# Mutations in a minibinder against 6-carboxy-5,6,7,8-tetrahydropterin synthase

Target, a bacterial 6-carboxy-5,6,7,8-tetrahydropterin synthase: MYELMVKSDFASAHNLRDYKGKCERLHGHNYTVEAYFESRELRENGLAVDFTVLKAALNAVTEELDHKYLNEDVEFFKKNNTSAENIAKYIFDSLKDKTEPAKVVKVCVFESEKARACYYEKRSE

Starting minibinder, 77 residues: GEEEPRPFALEFLLIDKGEEIPIAAFFDEVNGIPSLQRVISLEGFEYDDLTESHKEQIRKVAKENGYDEVSFTKRKR

A model of the two together, with the target as the first chain:
């Protein structure tokens, strides 16, 4: 079993959901994303999968979030809290089945150097 | 030294006509310089609404955050 990781960055804005609207504030965040993949096989060239392919797949997802006001610009976040946890799950679900033969197994979103949230699923095989 | 900027955001209060407008300003690299690509506000203030006075405020905030020079050239998509 081989593990591969690629990184991407994006910056977005959100505001806290609030029923009173008082401390409601616009927040900009600089996110770092790590996506982890597993593959059982190597190709003829000794690579499990081309990192360029994995990075392109991750970048396509993070570009959807980049420079966005998540609460308004991204359909998922109109109904879901813009937490690092939900962003990690969104990115994970968006990568699913797009990187064969490598399988995404974990996505980590760093809200800062000191705080991250990861979403993961165990590999069944 | 040469900088390898990645996308980043700065948040601050923009003064427009005497009022404070909370904004998030988004930057990407253009020609080796961090360049403003988008402004987001809860009041709908946008990039195309920026005056030279607004741009000076943005330059000042960027410098306070360690970005000695920024530009206002949009990246081609």
């Amino acid at each position: 079993m081989y593990e591969l990781m690629v990184k991407s960055d994006f910056a977005s804005a959100h505001n806290l959901r609030d029923y009173k609207g008082k401390c409601e504030r616009l927040h900009g965040h600089n996110y770092t994303v790590e996506a982890y993949f597993e593959s059982r096989e190597l190709r003829e060239n000794g690579l499990a999968v081309d990192f360029t392919v994995l990075k392109a797949a991750l970048n396509a997802v993070t570009e959807e979030l980049d420079h966005k006001y998540l609460n308004e610009d991204v359909e998922f976040f109109k109904k879901n809290n813009t937490s690092a946890e939900n962003i990690a799950k969104y990115i994970f679900d968006s990568l699913k089945d797009k990187t064969e033969p490598a399988k995404v197994v974990k996505v980590c979103v760093f809200e800062s150097e000191k705080a991250r949230a990861c979403y993961y699923e165990k590999r069944s095989e | 030294g040469e900088e390898e900027p990645r996308p980043f955001a700065l948040e601050f209060l923009l003064i427009d006509k005497g009022e404070e407008i909370p904004i998030a300003a988004f930057f990407d690299e253009v020609n080796g310089i961090p360049s403003l690509q988008r402004v987001i506000s809860l009041e709908g203030f946008e990039y195309d609404d920026l005056t030279e006075s607004h741009k000076e405020q943005i330059r000042k905030v960027a410098k306070e955050n360690g970005y000695d020079e920024v530009s206002f050239t949009k990246r081609k998509r």

The site on the target includes strand residues D9 to A13, N15 and H27 to N30, loop residues R25, L26 and D66 to Y69, and the helix residue D73. Every structure and every effect on binding described here is predicted by computation rather than measured.

Each mutant is built on, and compared with, the parent sequence, meaning the best design up to that point. All mutations are in the binder.

## E11L

In this model, E11L appears to leave the binder no better or worse at binding the target. It replaces an acid in the binder's first strand with a hydrophobic side chain. Neither version docks in a reliable position, so there are no contacts to compare. The starting design remains the parent sequence.

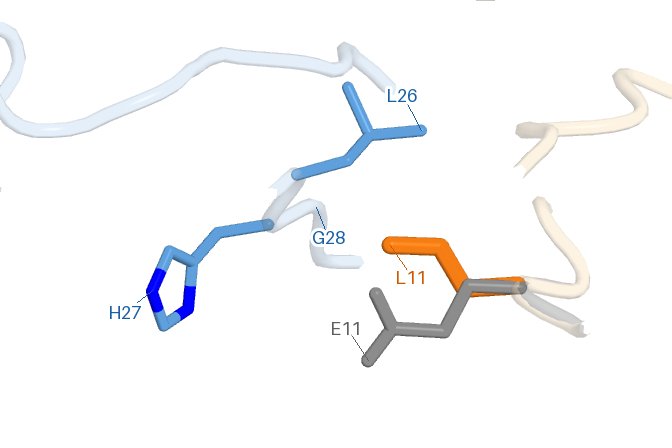
E11L beside target L26, H27 and G28, with the old side chain in gray, the new one in orange and target residues in blue. The close-ups each come from a single predicted structure, whose polar contacts are dashed; the discussion ignores those that don't recur across predictions.

## P22L

The P22L mutant shows better predicted binding. The binder now takes up a defined position, with L22 in its second strand resting against target L26. Leucine offers a larger hydrophobic surface and suits a strand better than proline does, and either property could contribute. P22L is carried forward.

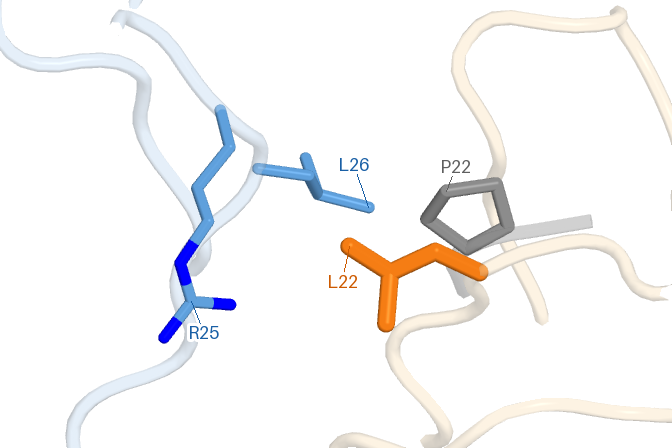
P22L with target R25 and L26.

## P7K, F26I and F27E

Modeled together, P7K, F26I and F27E appear to impair binding severely. In the parent sequence, binder P7 lies against target D9, F10 and D66, binder F26 covers target A11, S12, A13 and H67, and binder F27 only grazes target H67. The mutant has no reliable placement. Disrupted packing is a plausible cause, though the mutations cannot be judged separately. None is kept.

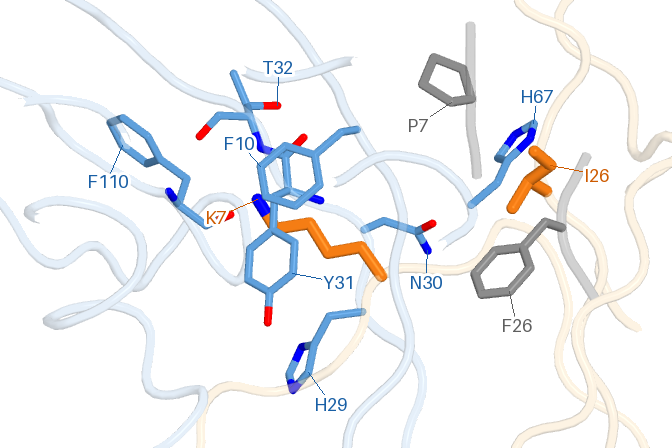
P7K and F26I, with the mutant overlaid on the parent's pose, near target F10, H29, N30 and H67.

## P7V and F26Y

Carrying P7V and F26Y, the modeled complex appears far less stable than that of the parent sequence. Both mutations are chemically modest, yet the binder no longer docks convincingly. The fit of binder P7 against target D9, F10 and D66, or of binder F26 against target A11 to A13 and H67, may leave little room for change. The pair is dropped.

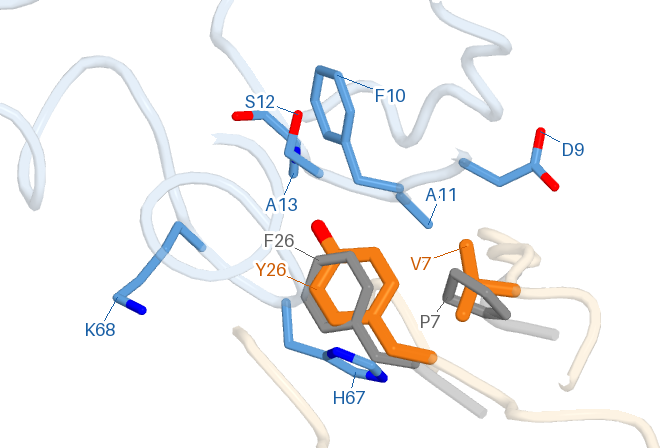
F26Y and P7V with target D9 to A13, H67 and K68.

## I23V and S41L

In this model, I23V with S41L appears to leave the binder much worse at binding the target. Binder I23, in the second strand, and S41, in a loop, only brush target L26, but the mutant loses its defined position. Such light contacts do not explain so large an effect. The parent sequence stands.

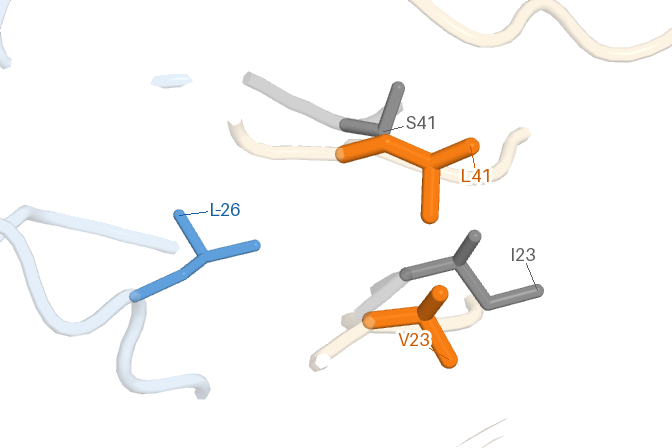
I23V and S41L around target L26.

## A9M and E11D

The mutant with A9M and E11D shows improved binding in the prediction. In the first strand, binder M9 keeps the backbone hydrogen bond that alanine makes to target N30, and its longer side chain reaches target A11 and G28. Binder D11 retains the hydrogen bonds to target H27 and the backbone of G28, but gives up the glutamate's salt bridge to target R25. The added packing may outweigh that loss, although neither mutation is tested alone. Both enter the parent sequence.

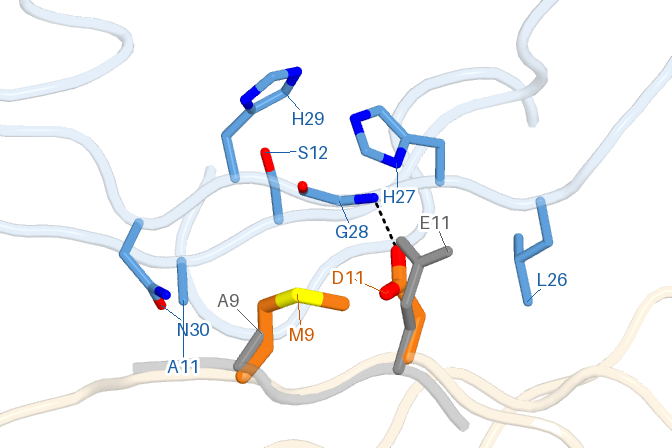
A9M and E11D with target A11, S12 and L26 to N30.

## P7F, F26Y and R77E

The combination modeled here is P7F, F26Y and R77E, and it appears to weaken binding greatly. Binder F7 adds contact with target A11. Binder Y26 hydrogen bonds to target D66 but leaves target S12 and A13, which binder M9 now touches.

At the binder's C-terminus, E77 loses the arginine's salt bridge to target D66 and its packing against H67. The hydrogen bonds from binder F27 and D28 to target H67 also disappear. A looser hold on this target loop may explain the result, and the set is discarded.

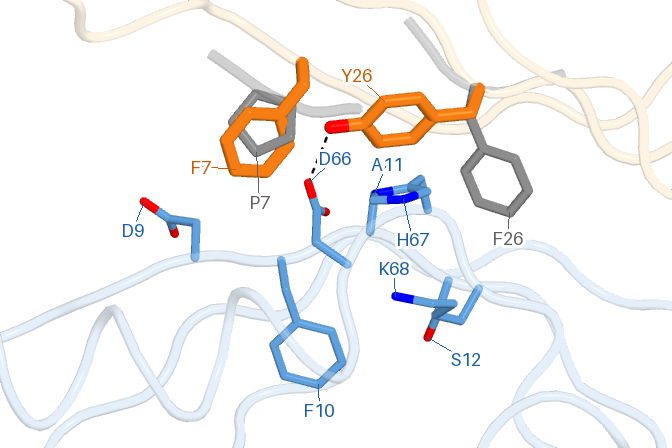
F26Y and P7F with target D9 to S12 and D66 to K68.

## F27M

With F27M, the predicted complex appears less stable than that of the parent sequence. Both residues hydrogen bond to target H67 through the backbone, so the contacts do not account for the difference. The phenylalanine ring may instead support the binder's own fold. F27 stays.

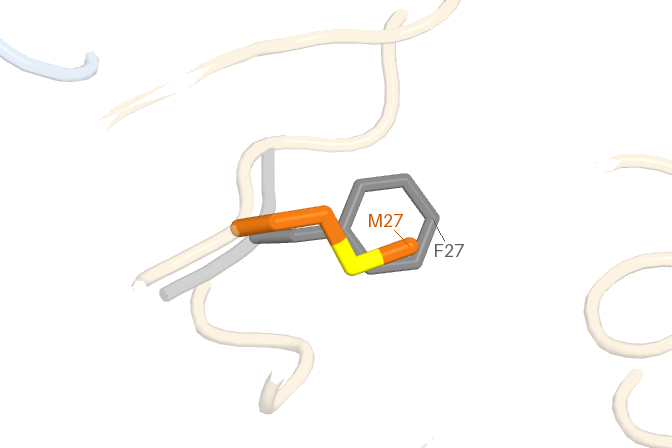
F27M, with no target residue close enough to be drawn.

## A24V and L42E

In this model, A24V and L42E appear to make the binder better at binding the target. In the second strand, A24 only skims target A13 and L26, whereas V24 sits against both and against target H27. In a binder loop, E42 gives up the leucine's contact with target Y69 but stays against target L26, and it forms hydrogen bonds to target N15 and the L26 backbone.

Elsewhere, binder M9 gains target H29 and N30, binder I40 gains target A13, and binder L22 leaves target L26. Closer packing and new polar contacts could both help. The two mutations are carried forward.

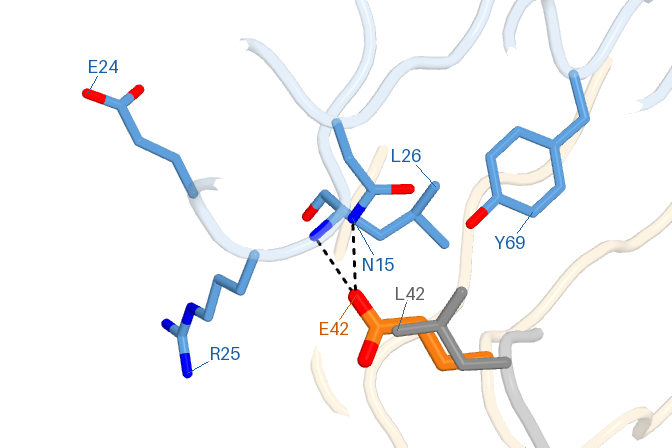
L42E with target N15, E24, R25, L26 and Y69.

## F27R

The F27R mutant shows much poorer predicted binding. Binder F27 makes a backbone hydrogen bond to target H67, which arginine could in principle also make, yet the mutant finds no dependable position. Taken with F27M, this suggests that the ring helps organize the binder in a way these flexible side chains do not. The mutation is not kept.

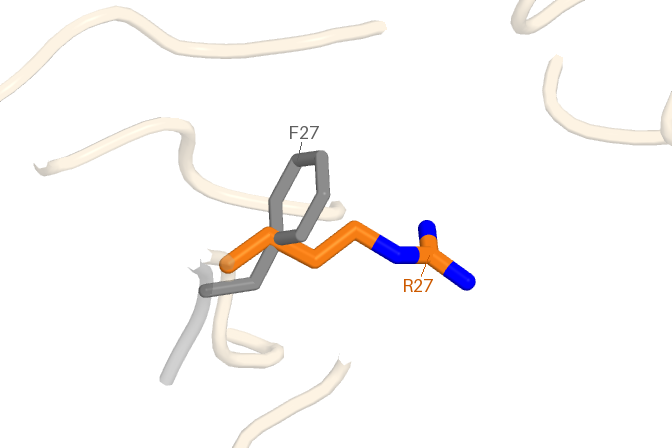
F27R, with no target residue within drawing distance.

## L22P, I40V and Y47K

Modeled as a set, L22P, I40V and Y47K appear to leave binding essentially unaffected. Binder P22 contacts target R25, as the leucine now does. In the third strand, the shorter V40 keeps target Y69 but loses A13 and L26. Binder loop position 47 has no lasting target contact with either residue. New packing of binder D11 against target H27, and of binder F26 against target K68, may offset the losses. The parent sequence is unchanged.

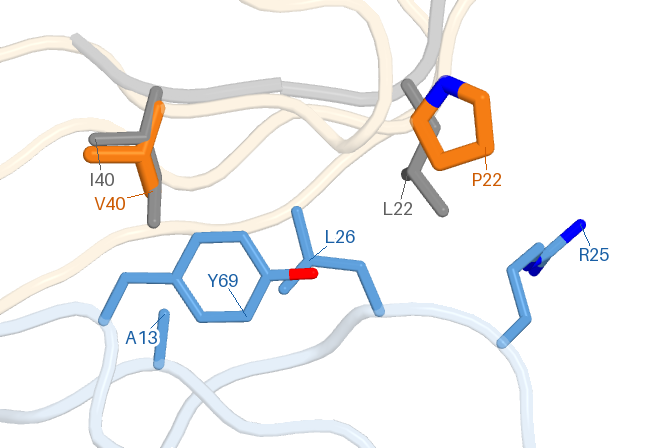
I40V and L22P with target A13, R25, L26 and Y69.

## L22P

Carrying L22P alone, the modeled complex appears less stable than that of the parent sequence. Binder L22 rests against target R25, while the proline only grazes R25 and L26. Binder R77 also stops packing against target H67. Proline may be a poorer fit for this strand, and the comparison suggests that I40V, Y47K or both compensate for it in the previous mutant. L22 stays.

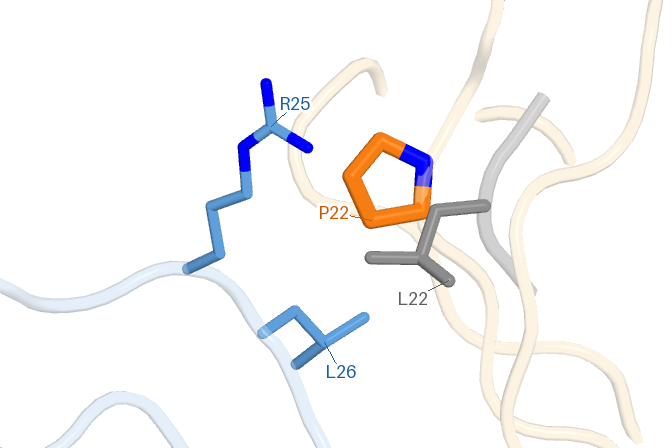
L22P with target R25 and L26.

## T73E

In this model, T73E appears to leave the binder worse at binding the target. Neither residue at this loop position holds a target contact, but nearby binder R77 loses its salt bridge to target D66, along with its hydrogen bond and packing with target H67. The added negative charge may draw the arginine away or shift the binder's tail. T73 is retained.

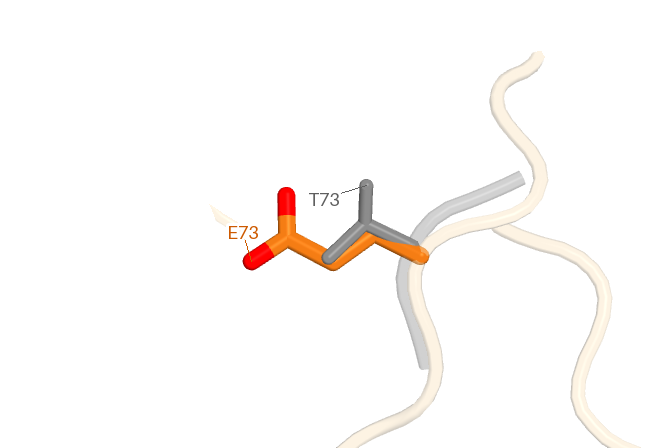
T73E, with no target residue near enough to show.

## N31D and R75Y

The mutant with N31D and R75Y shows about the same predicted binding. Both positions are in binder loops, with no persistent target contact before or after. Binder R77 again loses its packing against target H67, which suggests that this contact matters little by itself. Neither mutation is adopted.

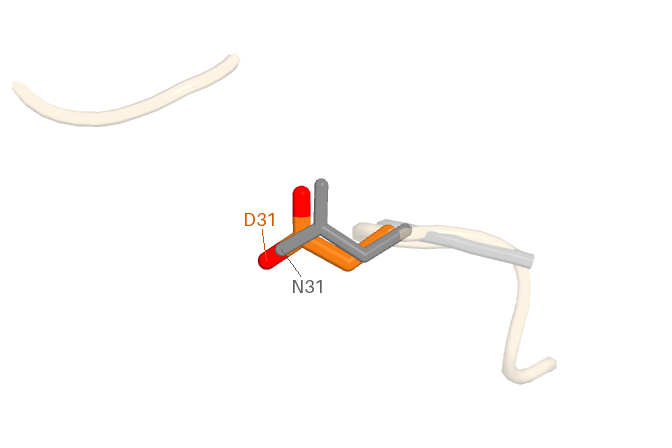
N31D, with no target residue close enough to appear.

## M9H, F26V and D28Y

What is modeled in this case is M9H with F26V and D28Y, and it appears to impair binding greatly. Binder H9 adds a hydrogen bond to the backbone of target G28 but loses target A11. The small binder V26 no longer covers target S12 and A13, and binder F27 loses its backbone hydrogen bond to target H67.

Binder Y28 replaces an unfavorable pairing of like charges with a hydrogen bond to target D66, and binder E4 gains a salt bridge to target K55. These gains seem unable to make up for the disturbed center of the interface. The set is dropped.

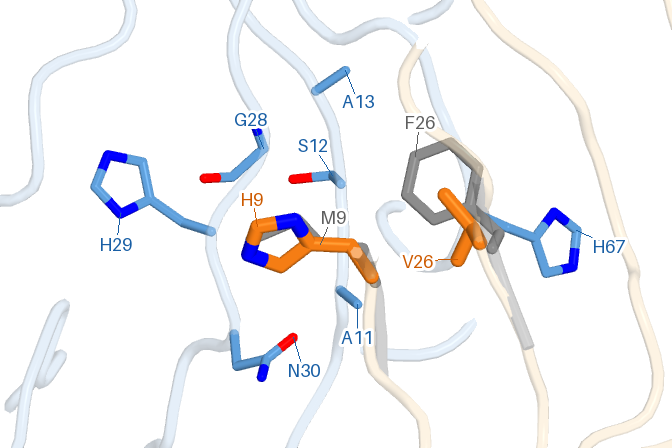
M9H and F26V with target A11 to A13, G28 to N30 and H67.

## P34A, I40V and K74P

Carrying P34A, I40V and K74P, the predicted complex appears more stable than that of the parent sequence. As before, binder V40 keeps target Y69 while losing A13 and L26, and binder F26 gains target K68. Binder positions 34, in the third strand, and 74, in a loop, have no regular target contact in either design.

The contacts alone do not explain the gain. Removing a proline from a strand, or stiffening a loop with one, might favor the bound shape. All three mutations enter the parent sequence.

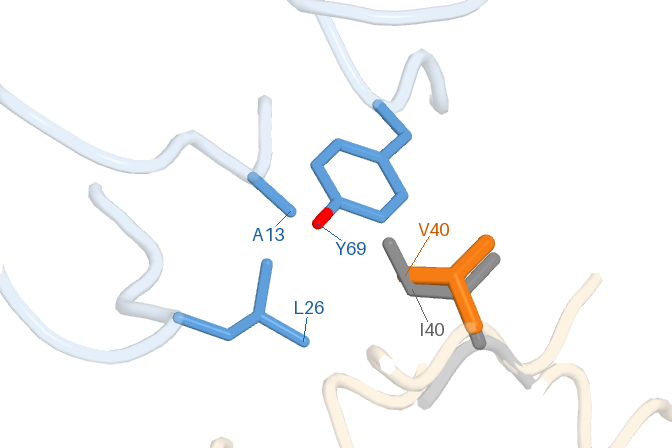
I40V with target A13, L26 and Y69.

## D11S

In this model, D11S appears to make the binder worse at binding the target. Binder D11 hydrogen bonds to the backbone of target G28, whereas serine makes no lasting contact. Binder V24 also loses its packing against that glycine. Serine is probably too short to stand in for the carboxylate, and D11 stays.

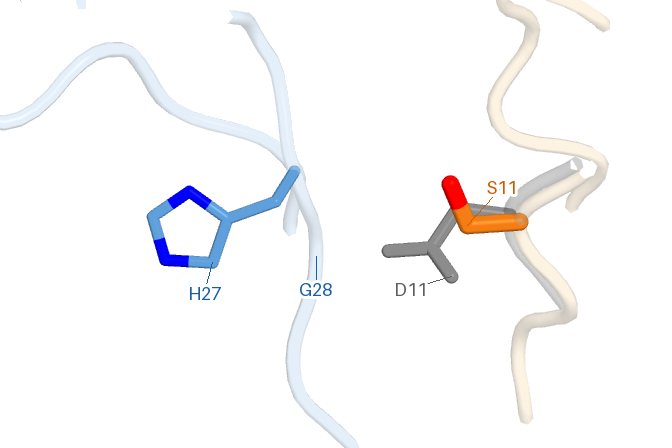
D11S with target H27 and G28.

## M9L and F26H

The mutant with M9L and F26H shows far poorer computed binding. Binder L9 keeps the backbone hydrogen bond to target N30 but trades packing there for target S12. Binder H26 hydrogen bonds to target H67 and the A11 backbone, while losing the phenylalanine's packing against target A11, A13 and K68. The backbone bond from binder F27 to target H67 goes too. Polar contacts may be a poor substitute for the phenyl ring, though M9L could share the blame. Neither is kept.

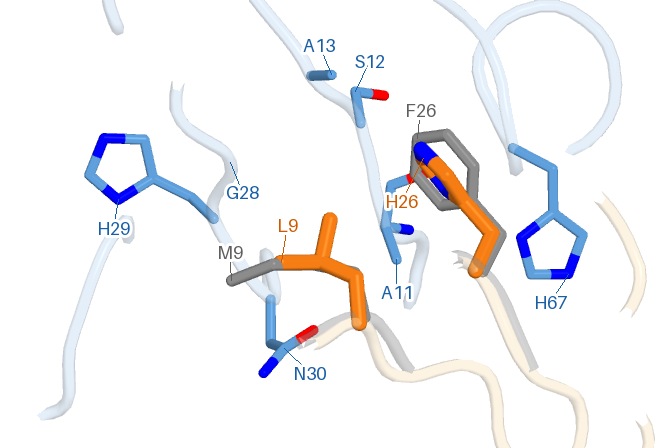
M9L and F26H with target A11 to A13, G28 to N30 and H67.

## V24S, E42M and R77D

Modeled together, V24S, E42M and R77D appear to weaken binding sharply. Binder S24 only skims target A13 and L26 to G28, where valine sits closely. Binder M42 touches target C23 and L26 but lacks the glutamate's hydrogen bonds. Binder D77 loses the salt bridge to target D66, and binder M9 loses packing against target H29 and N30. Any of these losses could contribute, and the parent sequence stands.

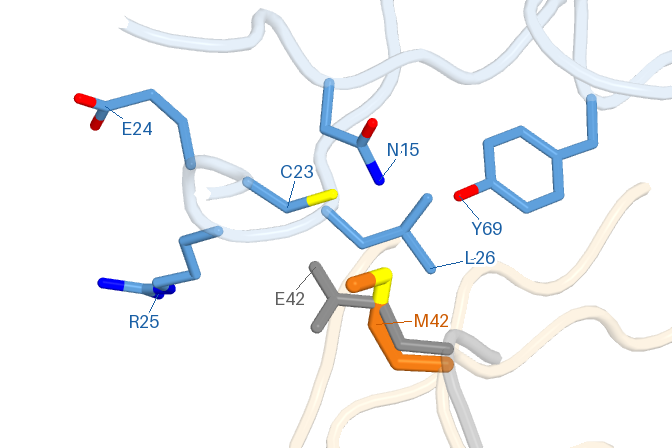
E42M with target N15, C23 to L26 and Y69.

## The best design

The best design carries A9M, E11D, P22L, A24V, P34A, I40V, L42E and K74P. It is predicted to bind far better than the starting design, and its interface is modeled with confidence.

Final sequence: GEEEPRPFMLDFLLIDKGEEILIVAFFDEVNGIASLQRVVSEEGFEYDDLTESHKEQIRKVAKENGYDEVSFTPRKR

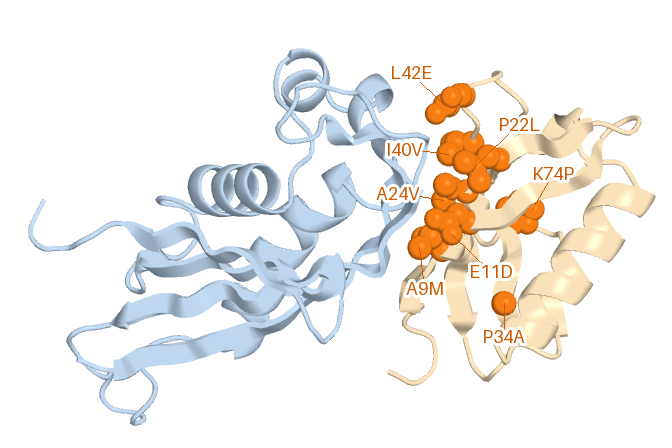
The final complex, with the target in pale blue, the binder in pale orange and side chains that differ from the start as orange spheres.

## What this target wants from a binder

The predictions favor a nonpolar strand face laid over the target's small residues. Binder F26 covers target A11 to A13, H67 and K68. Binder M9 spans target A11 and G28 to N30, and binder V24 fits against target A13 and L26 to G28. Around them, binder P7 meets target D9 and D66, binder L22 meets target R25, and binder V40 meets target Y69.

They also favor polar anchors around this face. Binder D11 bonds to the backbone of target G28, binder E42 to target N15 and the L26 backbone, and binder R77 pairs with target D66. Backbone hydrogen bonds link binder M9 to target N30 and binder F27 to target H67. Binder R38 pairs with target D73, although no mutant tests it.

Single mutations argue against proline at binder position 22, serine at 11, methionine or arginine at 27, and glutamate at 73. Every mutant that replaces binder P7 or F26, or makes position 77 acidic, is predicted to bind far worse, as is the I23V and S41L pair, though these changes are only seen in combination. Overall, the predictions favor adding hydrogen bonds where the central nonpolar packing stays intact.